# Fitting a minibinder to TnpV

The site on this TnpV protein from Micromonosporaceae mixes oily side chains with acidic ones along a largely helical surface. A binder must cover the nonpolar patches without stripping water from charges it cannot pair.

Target sequence: MNQYGSQAKRYWQKNLPRQYGQIEDPVAFFGEMGEAMAEQIDELSRQIAGPDQPGEGYLGKLGRLQMARVEAETEVMRELLPQPEDAQQVEGDPAA

Starting minibinder, 92 residues: SEEIEEDKKELEEVLEELRRRLEEMKENPENLSISDIIRFWALLRYAMRLARYIAYESGNFDDVPKDINKEIRRMLVEAVREYLKALRERGQ

A model of the two together, with the target as the first chain:
């Protein structure tokens, strides 16, 4: 299981314990989720980084690629970590 | 080339199949199994790899088209949401 699958598993255990307990095979589920996340992060980071820039030095390129990776990881993790049940009901809660 | 166009047609077919499966998940979330999700993600990963291969064939080693990339990521996210709905509906 990669780092993204492990992070997702831990997030579900902490924030969605009822749903986590219903997963028949959590190793398979988070393993496959983690692999899909890794591929999406890789492709999104390439898109964010863009093509090589003229006159860019080695350290400049490395910095651009690192920032693109951080941005991609942040976006994918935010999109794929579901809201807890209590947070999901915010719009439907009574005003008091 | 003809090879690139054939690969593009295959990608379009795979994306259409993914869209159909996702709509089915949305219509019948109570029937959604872990096997359905894993198979959906496997097909989604195949679509991404095919898109990357087409970029390679086209001489664009670093670019999958942005709209395809966005659609694949959206479908990944939506499949997670549908499976979570299925688990919540089983709330036993």

All structures and outcomes here are computed rather than measured. Each round makes a substitution in the working design, the best so far, and is compared with it.

## Helix 3 and the nonpolar patches

Round 1 substitutes L to A at position 87, which likely impairs engagement with the target. The leucine, near the end of binder helix 3, rests against target W12, Q19 and Q22. Alanine makes only a backbone hydrogen bond to Q22, and new packing elsewhere apparently does not compensate.

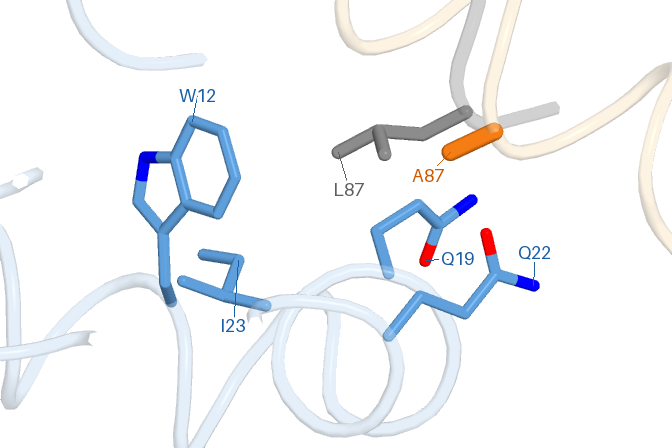
L to A at position 87 beside target W12, Q19, Q22 and I23, with the old side chain gray, the new one orange and target residues blue. The close-ups each come from a single predicted structure, whose polar contacts are dashed; the discussion ignores those that don't recur across predictions.

Round 2 introduces L to F at position 87, sharply lowering predicted affinity. No reliable bound arrangement emerges. The rigid ring may be too bulky for the space leucine fills.

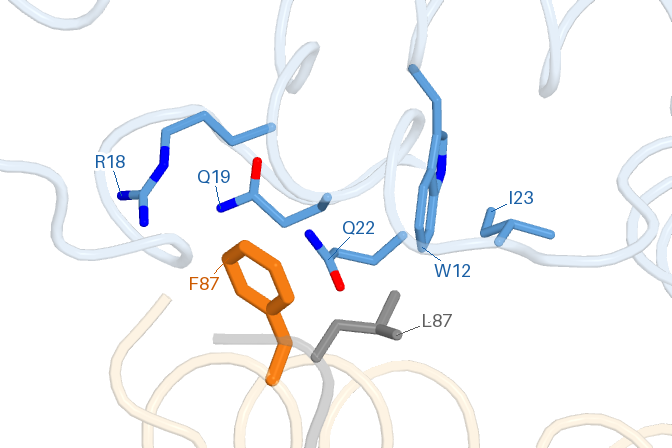
L to F at position 87, with target W12, R18, Q19, Q22 and I23.

In round 3, L to Y at position 76 probably leaves the binder holding less tightly. This helix 3 leucine touches target A36 and L80, whereas tyrosine reaches only A36, suggesting a poorer fit to that small nonpolar patch.

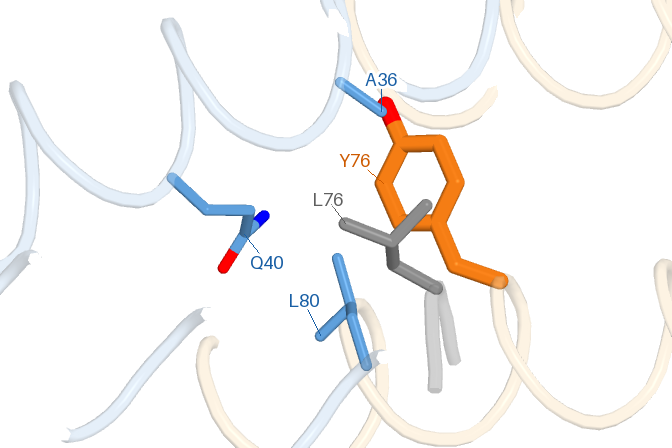
L to Y at position 76, with target A36, Q40 and L80.

## Both ends of helix 3

If the binder takes on K to W at position 66 in round 4, engagement will likely be preserved. Both side chains merely graze target Q47 from the start of helix 3, so the ring adds little. Binder N69 loses its hydrogen bond to Q47 without evident cost, and the working design stays unchanged.

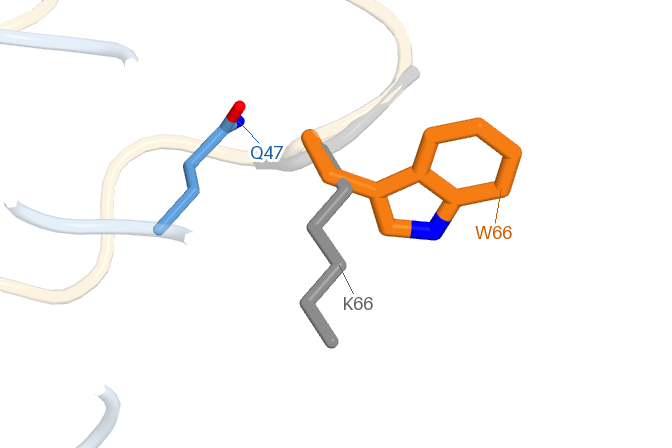
K to W at position 66, with target Q47.

Round 5 introduces Q to N at position 92, keeping predicted affinity about level. Neither amide makes lasting target contact from the binder's tail, and glutamine stays.

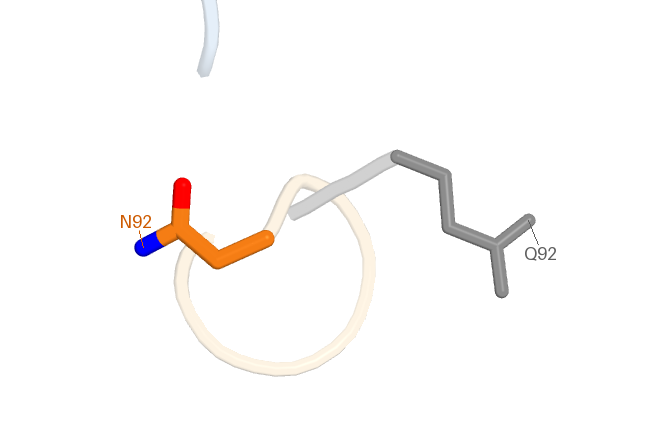
Q to N at position 92, with the old binder laid onto the new pose and no target residue close enough to draw.

## The acidic middle of the site

In round 6, R to N at position 45 probably loosens binding greatly. From binder helix 2, arginine forms salt bridges with target E32 and E39 and lies against A36. Asparagine still touches A36 and hydrogen-bonds to E32, but seemingly lacks the reach and charge to serve both glutamates.

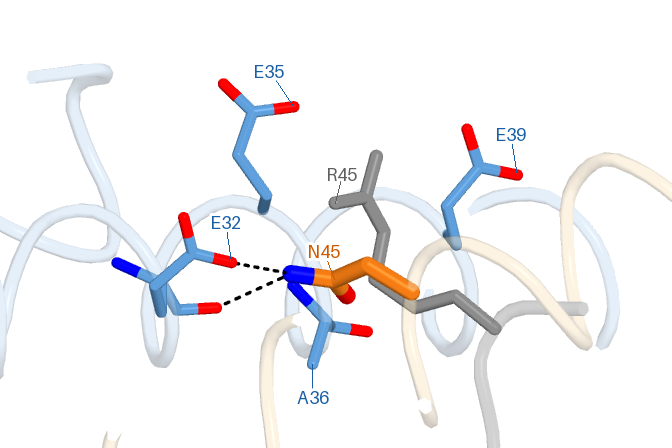
R to N at position 45, with target E32, E35, A36 and E39.

## Along the face of helix 3

With L to S at position 87 in round 7, engagement will likely be severely impaired. Serine hydrogen-bonds to target Q22 but gives up leucine's packing on W12, Q19 and Q22, while several contacts rearrange elsewhere. A small polar group seems a poor replacement for nonpolar bulk here.

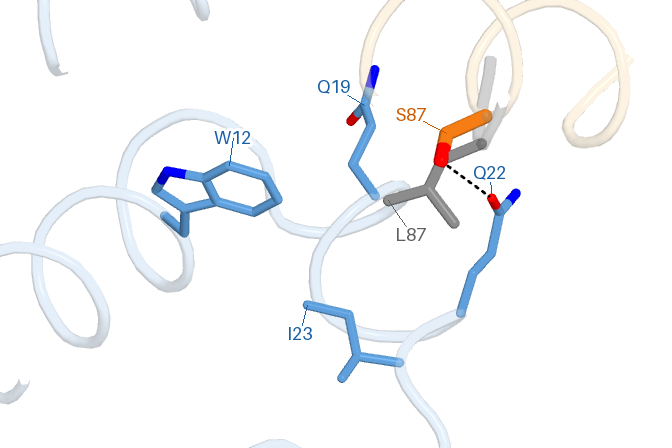
L to S at position 87, with target W12, Q19, Q22 and I23.

Round 8 introduces L to H at position 76, lowering predicted affinity. Histidine retains target A36 and L80 and adds packing and a hydrogen bond with Q40. The contacts alone do not explain the decline, though burying a polar ring may cost more than the bond repays.

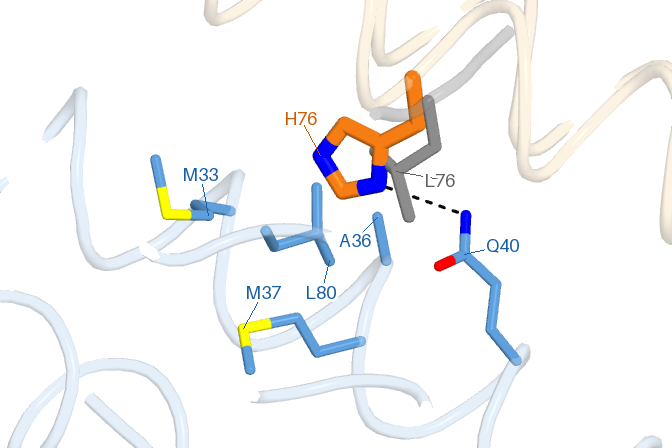
L to H at position 76, with target M33, A36, M37, Q40 and L80.

In round 9, Y to Q at position 83 probably leaves binding far weaker. The helix 3 tyrosine leans on target F29, and with glutamine the complex cannot be modelled confidently. Aromatic contact may help seat this end of the binder.

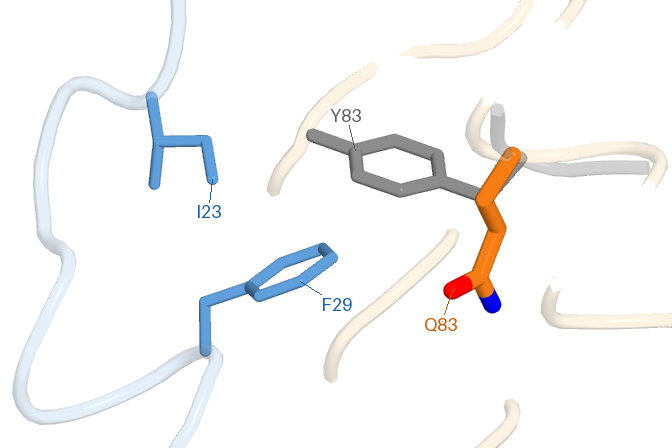
Y to Q at position 83, with target I23 and F29.

If the binder takes on L to Y at position 87 in round 10, engagement will likely suffer greatly. As with phenylalanine, no dependable pose replaces leucine's fit against target W12, Q19 and Q22. Both smaller and aromatic replacements fare worse, suggesting a need for a medium-sized aliphatic side chain.

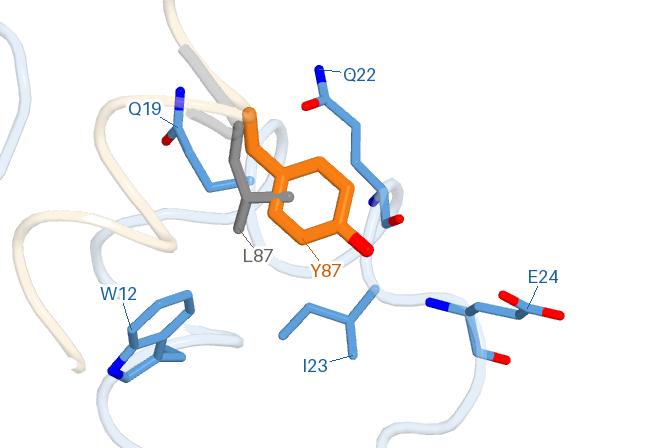
L to Y at position 87, laid onto the earlier design's pose, with target W12, Q19, Q22, I23 and E24.

Round 11 introduces R to Q at position 73, reducing predicted affinity. Both side chains lie against target Q40 from helix 3, but only arginine forms a salt bridge with E79. Losing that charge pair is a plausible cause.

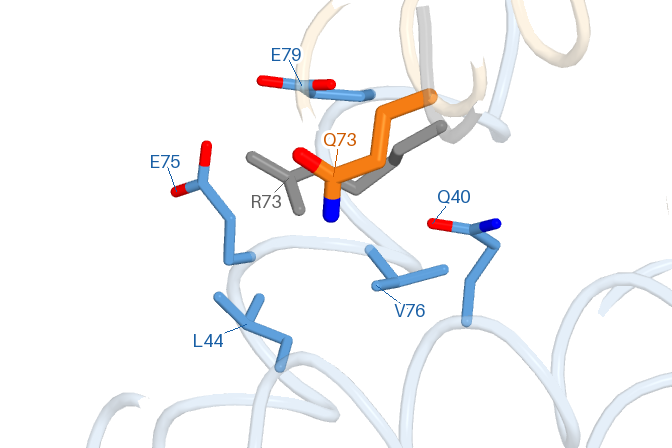
R to Q at position 73, with target Q40, L44, E75, V76 and E79.

## Helix 2 near target F29

In round 12, I to L at position 34 probably leaves the binder holding more tightly, and this becomes the working design. Isoleucine touches target D25 and F29, yet leucine has no consistent contact in this model, and binder N69 loses its hydrogen bond to Q47. The contacts do not explain the gain. Leucine generally suits helices better, which might help.

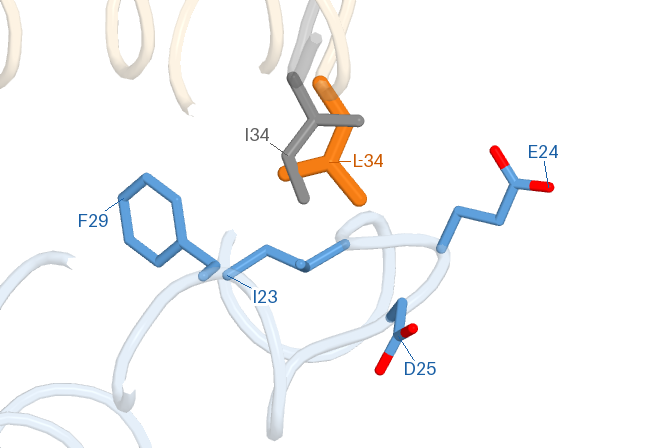
I to L at position 34, with target I23, E24, D25 and F29.

## The middle of helix 3

With R to F at position 73 in round 13, engagement will likely be badly impaired. In the new working design's model, this arginine has no stable target contact, yet phenylalanine leaves the whole pose uncertain. As with glutamine, removing a positive charge near target E79 may be responsible.

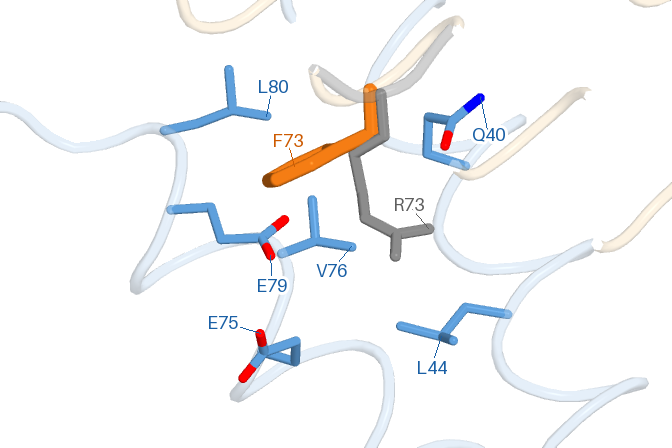
R to F at position 73, laid onto the earlier design's pose, with target Q40, L44, E75, V76, E79 and L80.

Round 14 introduces L to R at position 76, lowering predicted affinity. Leucine here also lacks a persistent contact in the working design's model. Arginine packs against target E32 and forms a salt bridge with it, but the binder shifts, perhaps sacrificing overall fit.

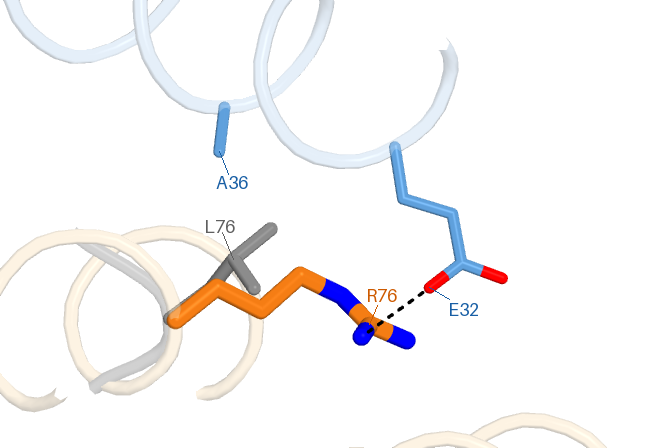
L to R at position 76, with the old binder laid onto the new pose beside target E32 and A36.

In round 15, L to I at position 76 probably weakens binding greatly. Isoleucine gains packing on target Q40 and L80, and other contacts appear as the pose moves, so lost contacts offer no explanation. Since even an isomer fares poorly, leucine's particular shape may matter.

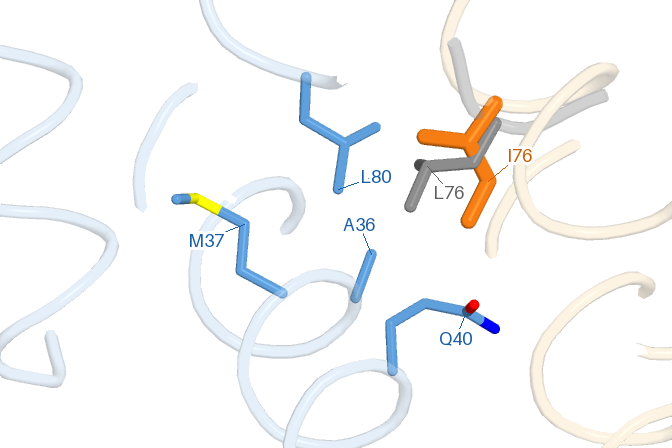
L to I at position 76, with target A36, M37, Q40 and L80.

## The aromatic contact on helix 2

If the binder takes on W to F at position 41 in round 16, engagement will likely be enhanced. In the working design, tryptophan packs against target F29 and E32; phenylalanine keeps these and reaches M33. Binder L84 also gains target L16, and binder L87 gains target I23, so the smaller ring may let the surfaces settle closer. This substitution is carried forward alongside L34.

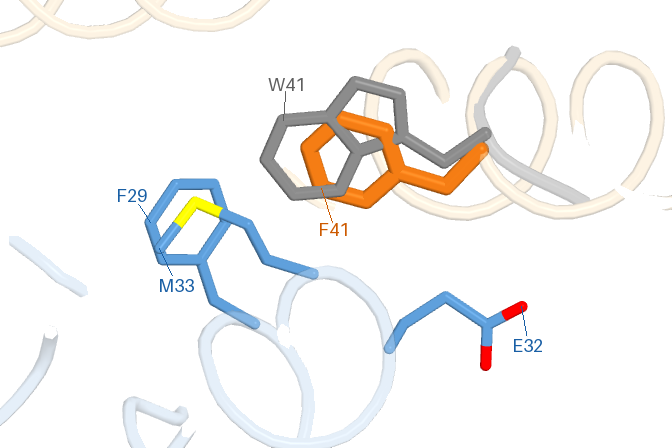
W to F at position 41, with target F29, E32 and M33.

## Polar edges and helix 1

Round 17 introduces N to D at position 69, reducing predicted affinity. This helix 3 asparagine touches target E43 and hydrogen-bonds to Q47. Aspartate holds neither contact and the binder docks differently, plausibly because E43 repels the added negative charge.

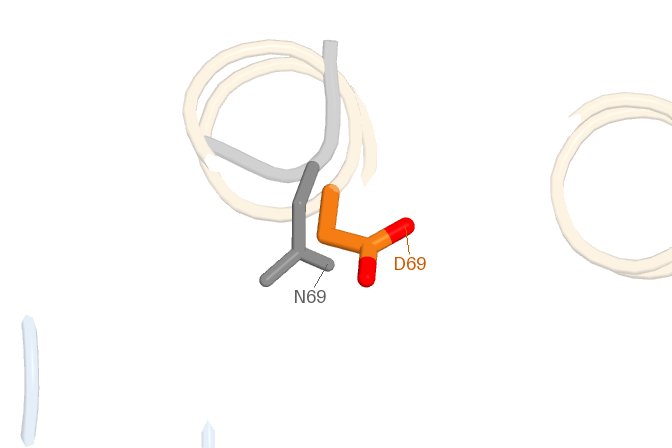
N to D at position 69, with the old binder laid onto the new pose and no target residue close enough to draw.

In round 18, R to E at position 88 probably leaves binding about as tight. At the end of helix 3, packing against target Q19 gives way to a hydrogen bond with it. Either charge seems tolerated, and arginine is retained.

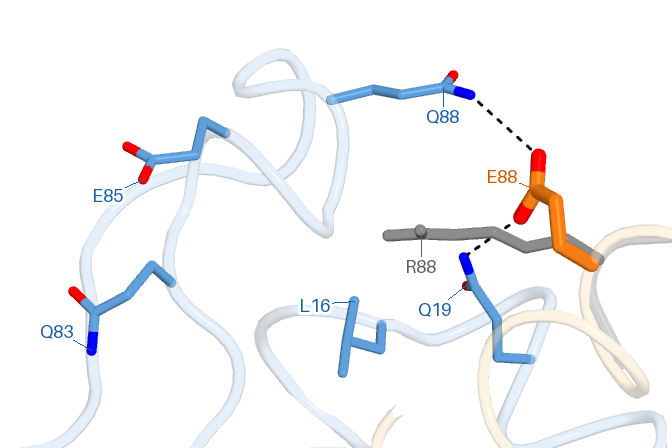
R to E at position 88, with target L16, Q19, Q83, E85 and Q88.

With E to K at position 23 in round 19, engagement will likely be preserved. Neither side chain engages the target from binder helix 1, and the substitution is not adopted.

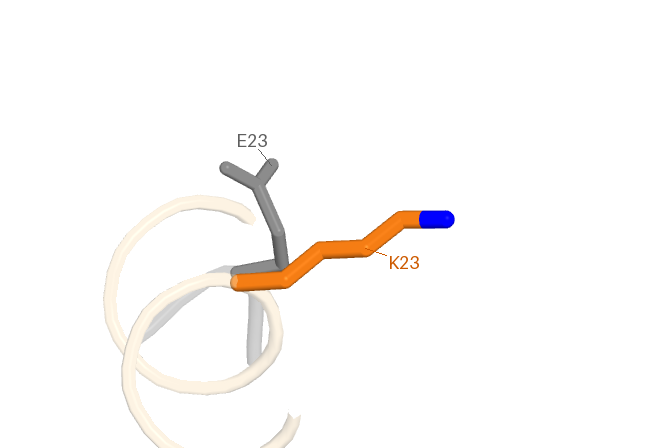
E to K at position 23, with no target residue close enough to draw.

## The whole interface

The best design carries I to L at position 34 and W to F at position 41. Its modelled interface is confident, and it is predicted to bind far better than the start.

Final sequence: SEEIEEDKKELEEVLEELRRRLEEMKENPENLSLSDIIRFFALLRYAMRLARYIAYESGNFDDVPKDINKEIRRMLVEAVREYLKALRERGQ

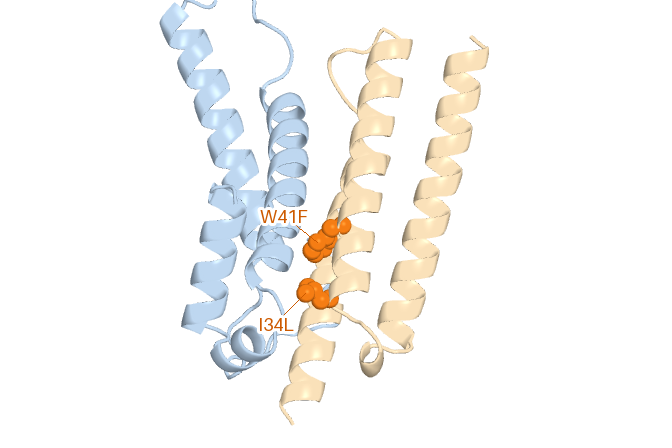
The final complex, with the target pale blue, the binder pale orange and side chains that differ from the start as orange spheres.

The predictions favor closely fitted nonpolar side chains around target F29: binder F41, Y83 and L34, which touches D25 and F29 in the final model. They also favor leucine at binder position 76, against target A36 and L80, and at position 87, against target W12, Q19, Q22 and I23.

The target's acids call for long, positive side chains: binder R45 for E32 and E39, and R73 for E79. Binder R49 and R52 pair with target E39 and E43 too, though neither is varied here. Beside target E43, neutral N69 is preferred to an acid.

Binder positions 23, 66, 88 and 92 tolerate the substitutions tried. The predictions argue against small or aromatic residues at 87, removing the ring at 83 or the charge at 45 or 73, and trading leucine at 76 for a new hydrogen bond or salt bridge.